Designing a minibinder against a DUF6916 domain

A histidine stands out on one strand of our target, a DUF6916 domain-containing protein from Pseudomonadota. It offers a ring to pack against and hydrogen-bonding groups on both side chain and backbone.

The target's sequence: MTVPTHAALLAAIGQPFVLSTPDGRSVQARLAAAPDGIPMDETYVCYSAIFELPEGVRLPQEVFRITAPNGDAWDLLATPTRPEGVHAMMTAVMHCLRSPIPAEQAGEPHRIT

The starting minibinder, 75 residues long: MTEEEAKAFFRKNHEKMQSKFHWGYLPGYELLSREMYIEDNKVVIDFIYRPKDDPDGEYEEIRQTYPLDEDEYIQ

The predicted pose of the binder on its target:
């Protein structure tokens, strides 16, 4: 998967993820929320993952390797957004095609995933 | 670049952009402007945001870039 599913993020709220840079440095961050977003049109869905960094930790906007507790990992752009108390927050936004429309013919249907 | 041209670009490049693209949506923020253009062989998107709960707050400027030839980090 190129991005985590929204369902996977919702199921993992509260759990620790790892944000890694290409040079091998990493920071553990708690997934605080996975709110719905606003897609550009009805063929898409938009959602986000908001990660809480440890107190005193700040990160720039960058593409991070983000690893879930189960070992699944993705390369996601994460942007610093409004802090929560003493915690800097990093937000990744996903903008994906909505579930494919069921094909009426079985066989080799065109599917969007 | 027009809004329709920008949408067409995102549809064409969906696989490259779904993890690096937000159509001006950012949780807790109001999008004030979105500008897309080509510079130095890259597609550039400049966003300006304002926090929804602080209308007197400082604007946030976020820049994303996409190499025309490769899937690379955005800046």

All structures and outcomes here come from a prediction model, and real binding may differ. Every edit is in the binder, and each variant is made from and compared with the current lead, initially the starting design.

Does p.Arg11Phe + p.His14Trp make the binder stick better? No, predicted binding is far worse. In the binder's first helix, Arg11 lies against target Met40 and Tyr44 and forms a salt bridge with target Asp41, while His14 touches target Leu97. The variant has no reliable placement. Lost charge or added bulk could be responsible.

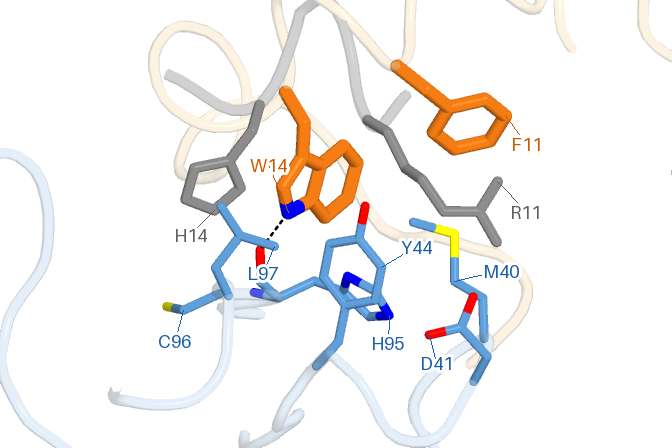
Edits p.Arg11Phe + p.His14Trp near target Met40, Asp41, Tyr44 and Leu97, with old side chains gray, new ones orange and target residues blue. In every panel, a dashed line is a polar contact in that particular model; the text counts only contacts that most of the models share.

Up, down or flat: where does p.Ser19Asn + p.Tyr25Met send predicted binding? Down. In the binder's long loop, Ser19 hydrogen-bonds to the backbone of target Asp75 and Leu77. Tyr25 bonds to the backbone of target Asp36 and rests on target Gly37, Ile38 and Cys46. Asparagine needs more room than serine, and methionine lacks tyrosine's ring and hydroxyl. Either might explain why the docking becomes uncertain.

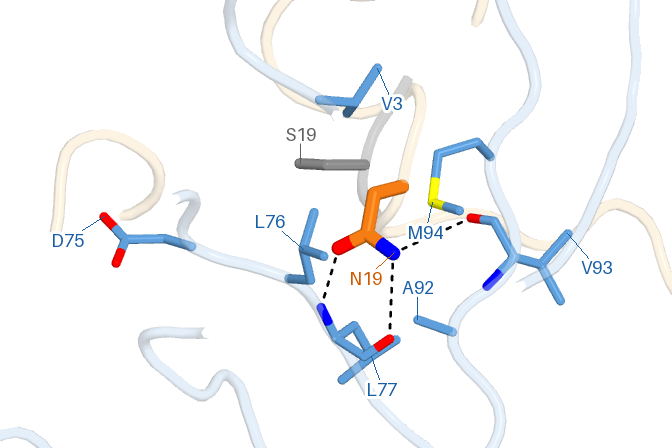
Edit p.Ser19Asn beside target Asp75, Leu76 and Leu77.

True or false: p.His14Glu + p.Ser19Asn + p.Tyr25Met boosts affinity? False; predicted affinity falls sharply. The same loop edits now come with an acid replacing the helix histidine beside target Leu97. That seems to deepen the loss in this combination, though without a dependable pose we cannot see why.

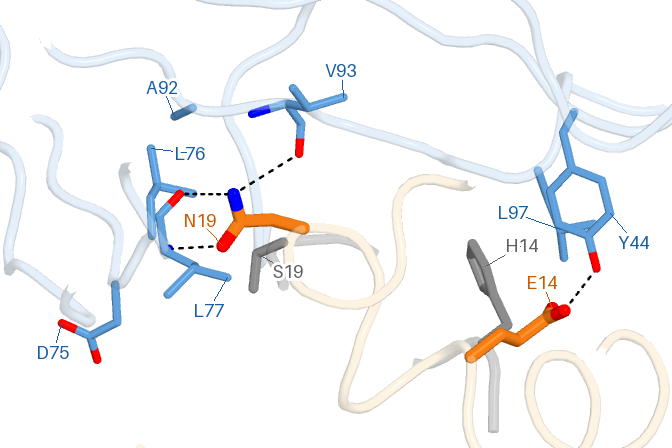
Edits p.His14Glu + p.Ser19Asn with target Tyr44, Asp75, Leu77 and Leu97.

Is p.Ile74Met better, worse or a tie? A predicted tie. Neither side chain at this position in the binder's second helix keeps contact with the target, which probably makes the swap easy to tolerate.

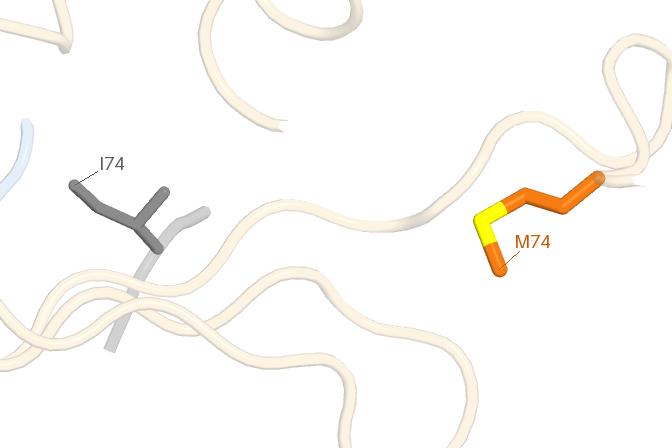
Edit p.Ile74Met, old binder overlaid on the new pose, with no target residue nearby.

Does p.Ile62Thr tighten the hold? No, modelled binding stays roughly where it was. Ile62, on the binder's third strand, leans on target Thr79, whereas the smaller threonine only grazes it and target Gln61. Binder Arg11 also exchanges its contacts with target Met40, Asp41 and Tyr44 for a hydrogen bond to target Thr43, so its salt bridge looks dispensable.

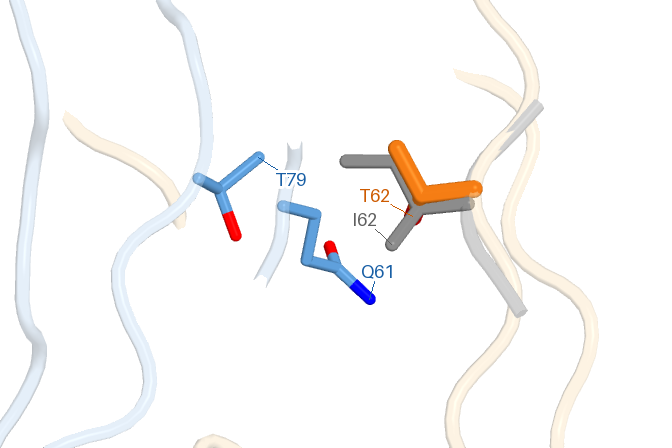
Edit p.Ile62Thr beside target Gln61 and Thr79.

Up, down or flat for p.Tyr73Arg? Flat, by prediction. This second-helix position makes no lasting target contact with either residue, so the added charge apparently has nothing to engage.

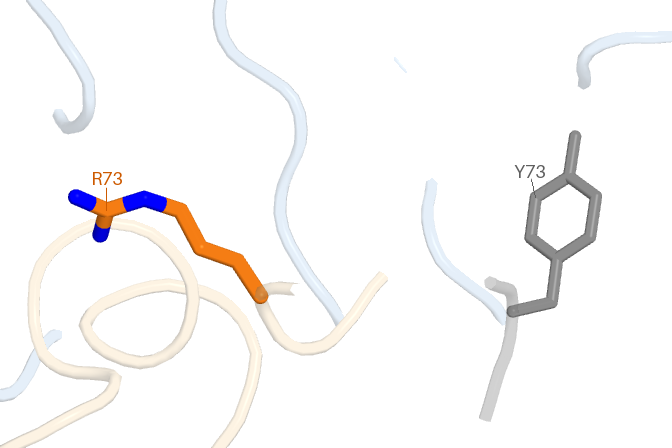
Edit p.Tyr73Arg, old binder overlaid on the new pose, with no target residue in range.

True or false: p.Arg11Lys + p.Tyr25Met + p.Tyr73Arg raises affinity? False; computed affinity drops. No trustworthy pose emerges. Since the edit at 73 is neutral alone, suspicion falls on the shorter basic side chain at 11 or on losing the ring that lies over target Gly37 and Ile38.

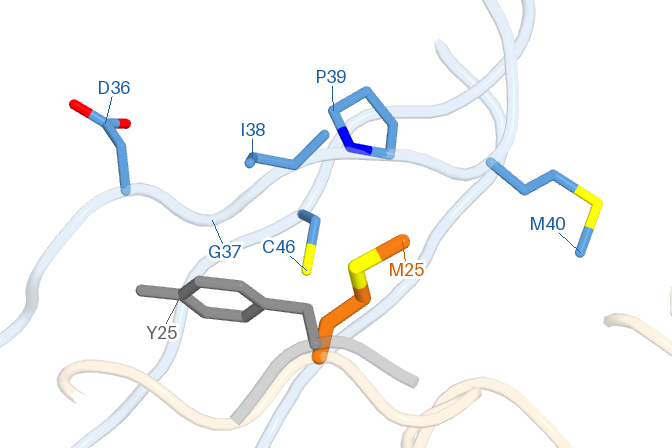
Edit p.Tyr25Met near target Asp36, Gly37, Ile38 and Cys46.

Better, worse or a tie for p.Gln18Lys + p.Gln64Ile? Better in the prediction, and this becomes the current lead. In the loop, Gln18 touches target Val3 and Cys96 and pairs its backbone with target His95, our opening histidine. Lys18 holds none of these contacts here, but binder His14 and His22 take up contact with that histidine. On the third strand, position 64 still meets target Leu77. Isoleucine plausibly suits that leucine better than polar glutamine does, although neither edit is tested alone.

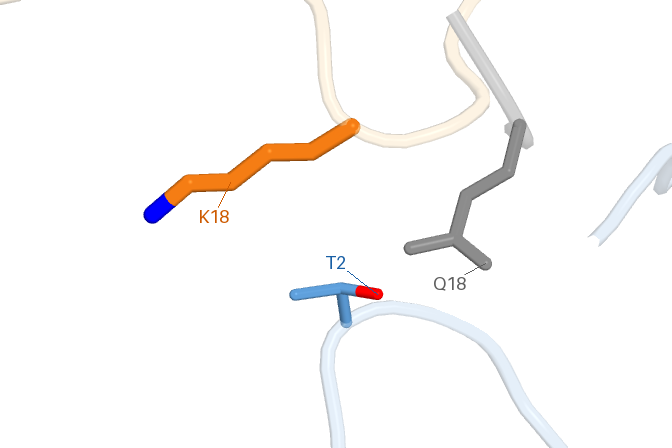
Edit p.Gln18Lys near target Thr2, old binder overlaid on the new pose.

Does p.Lys20Leu + p.Leu31Ile + p.Ile64Glu improve binding? No, it is expected to be far worse. Loop residue Lys20 only brushes target Asp75 and Leu77, first-strand Leu31 has no stable target contact, and Ile64 sits against target Leu77. A charge beside that leucine is a plausible cost, but the variant cannot be placed reliably.

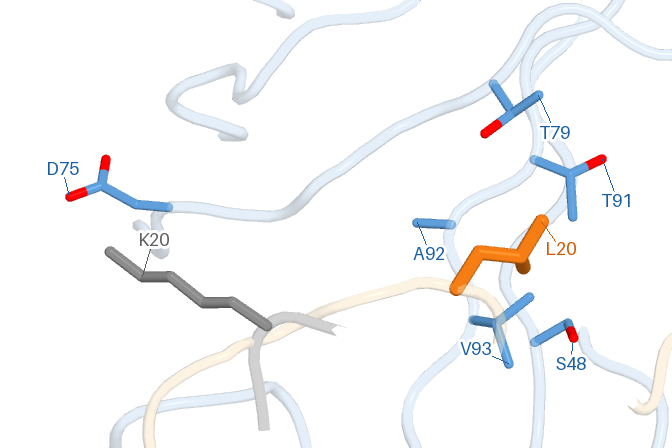
Edit p.Lys20Leu near target Asp75, Thr79 and Val93, with the variant overlaid on the earlier pose.

Which way does p.Trp23Phe + p.Tyr59Gln + p.Ile64Glu move predicted binding? Far down. Loop position 23 still touches target Met40 and His95, loop position 59 stays off the target, and Glu64 still meets target Leu77. Keeping the same neighbours is evidently not enough: a smaller ring may cover less surface, and a carboxylate is costly to shield from water.

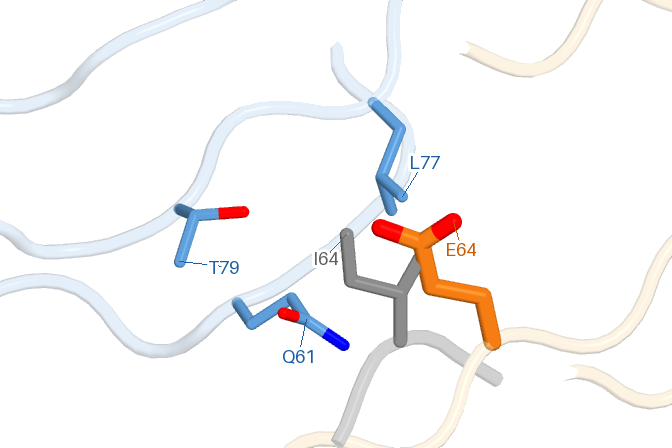
Edit p.Ile64Glu beside target Gln61, Leu77 and Thr79.

True or false: p.Phe10Tyr + p.Ser19Gly increases affinity? False; modelled affinity stays level. In the first helix, tyrosine keeps phenylalanine's packing against target Met40, Tyr44 and His95 and adds hydrogen bonds to that histidine's side chain and backbone. Ser19 only skims target Val3, whereas Gly19 pairs with the backbone of target Leu77. Binder His14 and His22, however, lose contacts with target His95, perhaps cancelling the gain.

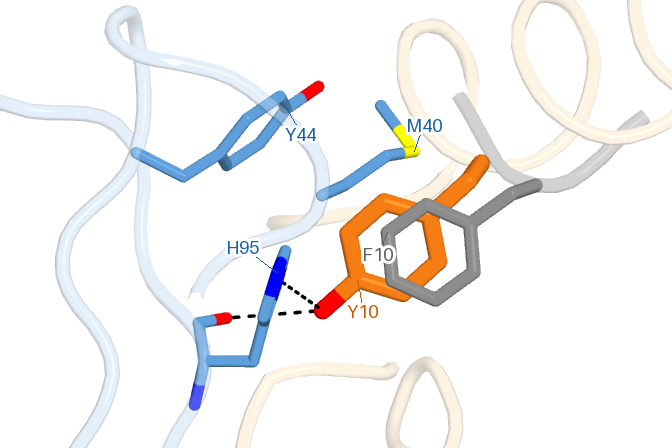
Edit p.Phe10Tyr among target Met40, Tyr44 and His95.

Would you call p.Phe10Arg + p.His22Trp better, worse or a tie? Worse, as computed. Arg10 keeps target Met40 but gives up the rings of target Tyr44 and His95. In the loop, Trp22 keeps target Val93 and trades target His95 for Leu77. Binder Pro27 also slips off target Pro35 and Ile50, suggesting a wider disturbance.

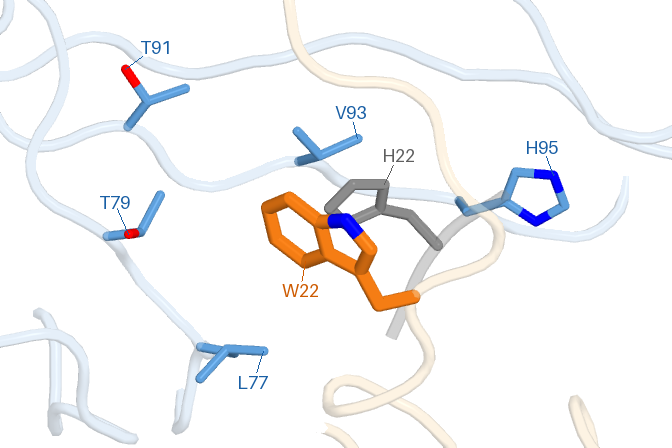
Edit p.His22Trp near target Leu77, Val93 and His95.

Does p.Phe10Tyr + p.Ser19Gly + p.Tyr59Pro make the binder stick better? Yes, predicted binding improves greatly, and all three edits enter the current lead. Tyr10 again hydrogen-bonds to target His95, and Gly19 to target Leu77. That pair alone ties, so Pro59 makes the difference in this setting. Yet like the tyrosine it replaces, it makes no steady target contact. Proline restricts the backbone and may stiffen its loop, but the contacts do not explain the gain.

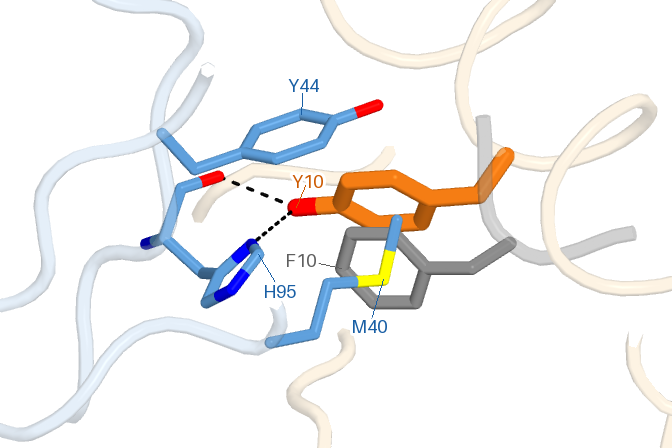
Edit p.Phe10Tyr with target Met40, Tyr44 and His95, old binder overlaid on the new pose.

Up, down or flat for p.Glu15His? Down, in the model. Glu15, in the first helix, hydrogen-bonds to target Thr2 through both backbone and side chain, and histidine keeps neither link. Binder Lys18, which in the current lead reaches target Val3, His95 and Cys96, also lets go, so this edge of the interface seems to loosen.

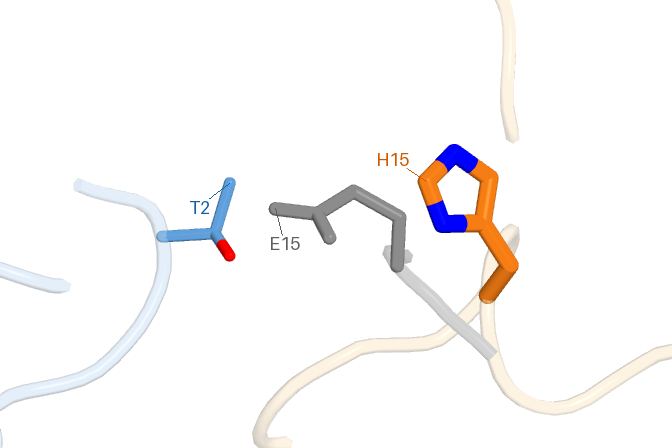
Edit p.Glu15His beside target Thr2.

True or false: p.His14Glu boosts affinity? True; predicted affinity rises, and the edit joins the current lead. Like histidine, glutamate at this helix position lies against target Cys96 and Leu97 and bonds to the latter's backbone. Binder Tyr10 gains packing with target Met40, and binder Asp53 with target Arg82, while some hydrogen bonds elsewhere disappear, so the cause is unclear. The same edit appeared harmful alongside Asn19 and Met25, suggesting that context matters.

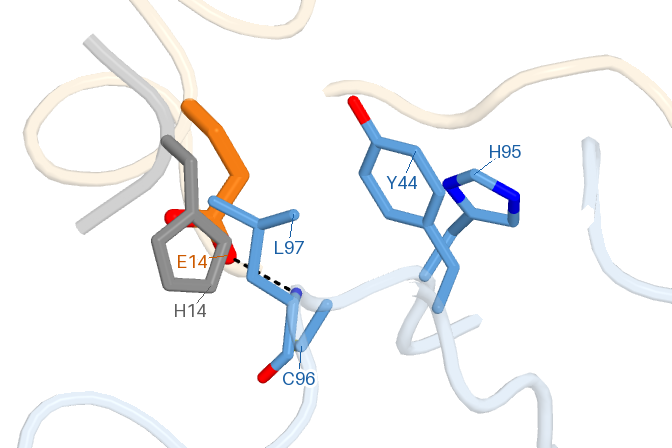
Edit p.His14Glu near target Tyr44, His95, Cys96 and Leu97.

Better, worse or a tie for p.Lys18Ile + p.His22Thr + p.Ile62Thr? Far worse, by prediction. Position 18 moves from target Val3 and Cys96 to target Asp75, an unpromising partner for isoleucine. Position 22 loses target Val93, and position 62 leaves target Thr79 and merely grazes target Gln61. Thr62 was tolerated earlier, which points tentatively to the loop edits.

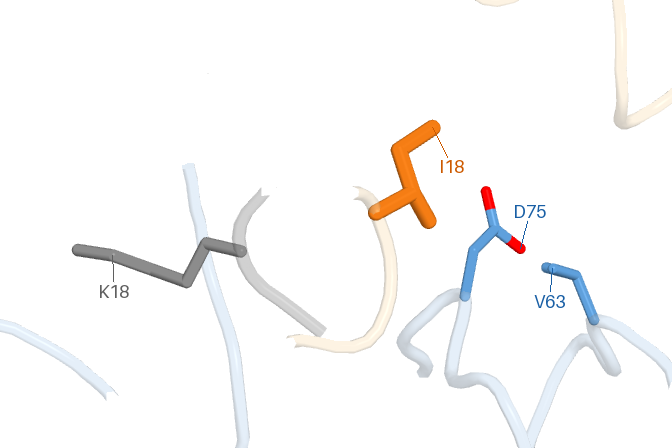
Edit p.Lys18Ile near target Val63 and Asp75, old binder overlaid on the new pose.

Does p.Phe21Ile + p.Trp23Phe strengthen binding? No, computed binding is much weaker. In the loop, position 21 shifts its faint contact from target Val93 to His95, while Phe23 keeps tryptophan's partners, target Met40 and His95. Binder Glu14 and Lys18 both lose target Cys96, so the larger rings may help seat neighbouring parts of the binder.

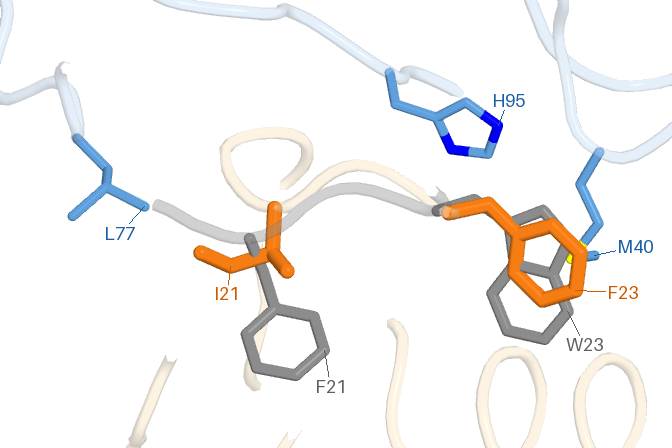
Edits p.Phe21Ile + p.Trp23Phe with target Met40, Leu77 and His95.

Where does p.Lys18Ile + p.Asp53Lys + p.Ile62Thr take predicted binding? Steeply down. Loop residue Asp53 forms a salt bridge with target Arg82, which lysine loses and might repel. Position 18 leaves target Val3 and Cys96 for Val63, and Thr62 comes off the target. The whole binder sits differently, so no single edit can be blamed.

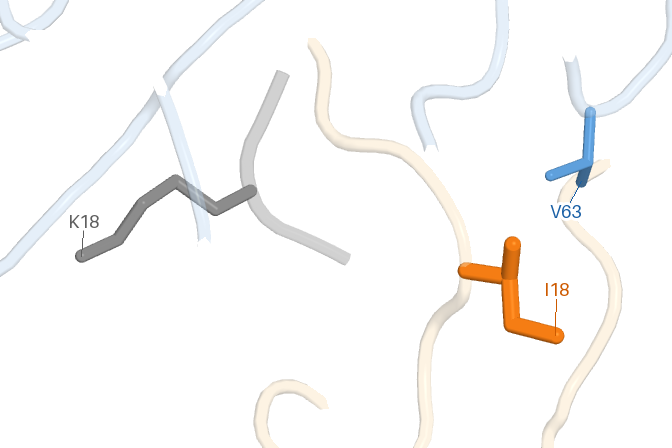
Edit p.Lys18Ile near target Val63, old binder overlaid on the new pose.

True or false: p.Lys18Gln + p.Trp23Tyr + p.Ile64Glu lifts affinity? False; expected affinity falls a long way. Glutamine restores the starting residue near target Val3, tyrosine shrinks the ring that meets target Met40 and His95, and glutamate puts a charge where isoleucine meets target Leu77. The latter two echo earlier losses, but the pose is too uncertain to confirm a cause.

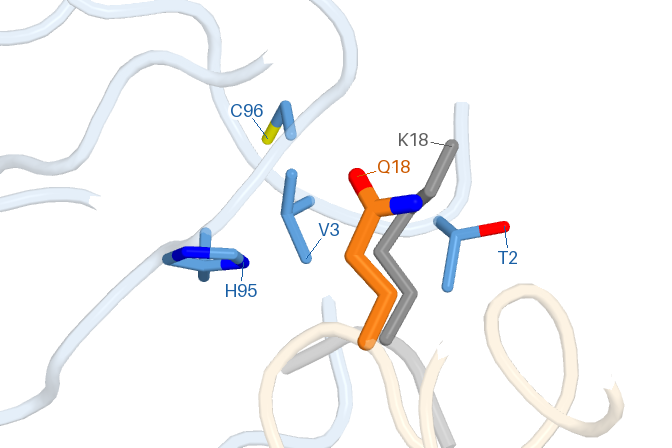
Edit p.Lys18Gln near target Thr2, Val3, His95 and Cys96.

The best design overall carries p.Phe10Tyr + p.His14Glu + p.Gln18Lys + p.Ser19Gly + p.Tyr59Pro + p.Gln64Ile. It is predicted to bind far better than the start, with a confidently modelled interface.

Its sequence: MTEEEAKAFYRKNEEKMKGKFHWGYLPGYELLSREMYIEDNKVVIDFIYRPKDDPDGEPEEIRITYPLDEDEYIQ

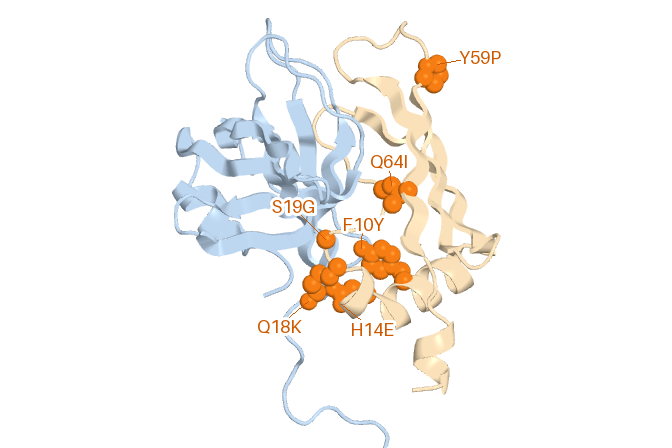
The final complex, target pale blue and binder pale orange, with side chains that differ from the start as orange spheres.

So what does this target want? In the binder's first helix, the predictions favor an aromatic residue at 10, here a tyrosine touching target Met40 and Tyr44 and bonding to target His95. They favor glutamate at 15 and, in the final context, at 14 beside target Cys96 and Leu97.

In the long loop, the favored design places Lys18 against target Val3 and Cys96, Gly19 along the backbone of target Leu77, His22 on target Val93, Trp23 over target Met40 and His95, Tyr25 on target Ile38, and Pro27 against target Pro35 and Ile50. Further along, it offers an acid at 53 to target Arg82 and isoleucines at 62 and 64 to target Thr79 and Leu77. Proline at 59 helps alongside Tyr10 and Gly19 from outside the interface.

The predictions disfavor histidine at 15. They also disfavor variants with smaller rings at 23, methionine at 25, isoleucine at 18 or glutamate at 64, though these edits appear only in combinations and their separate costs remain uncertain.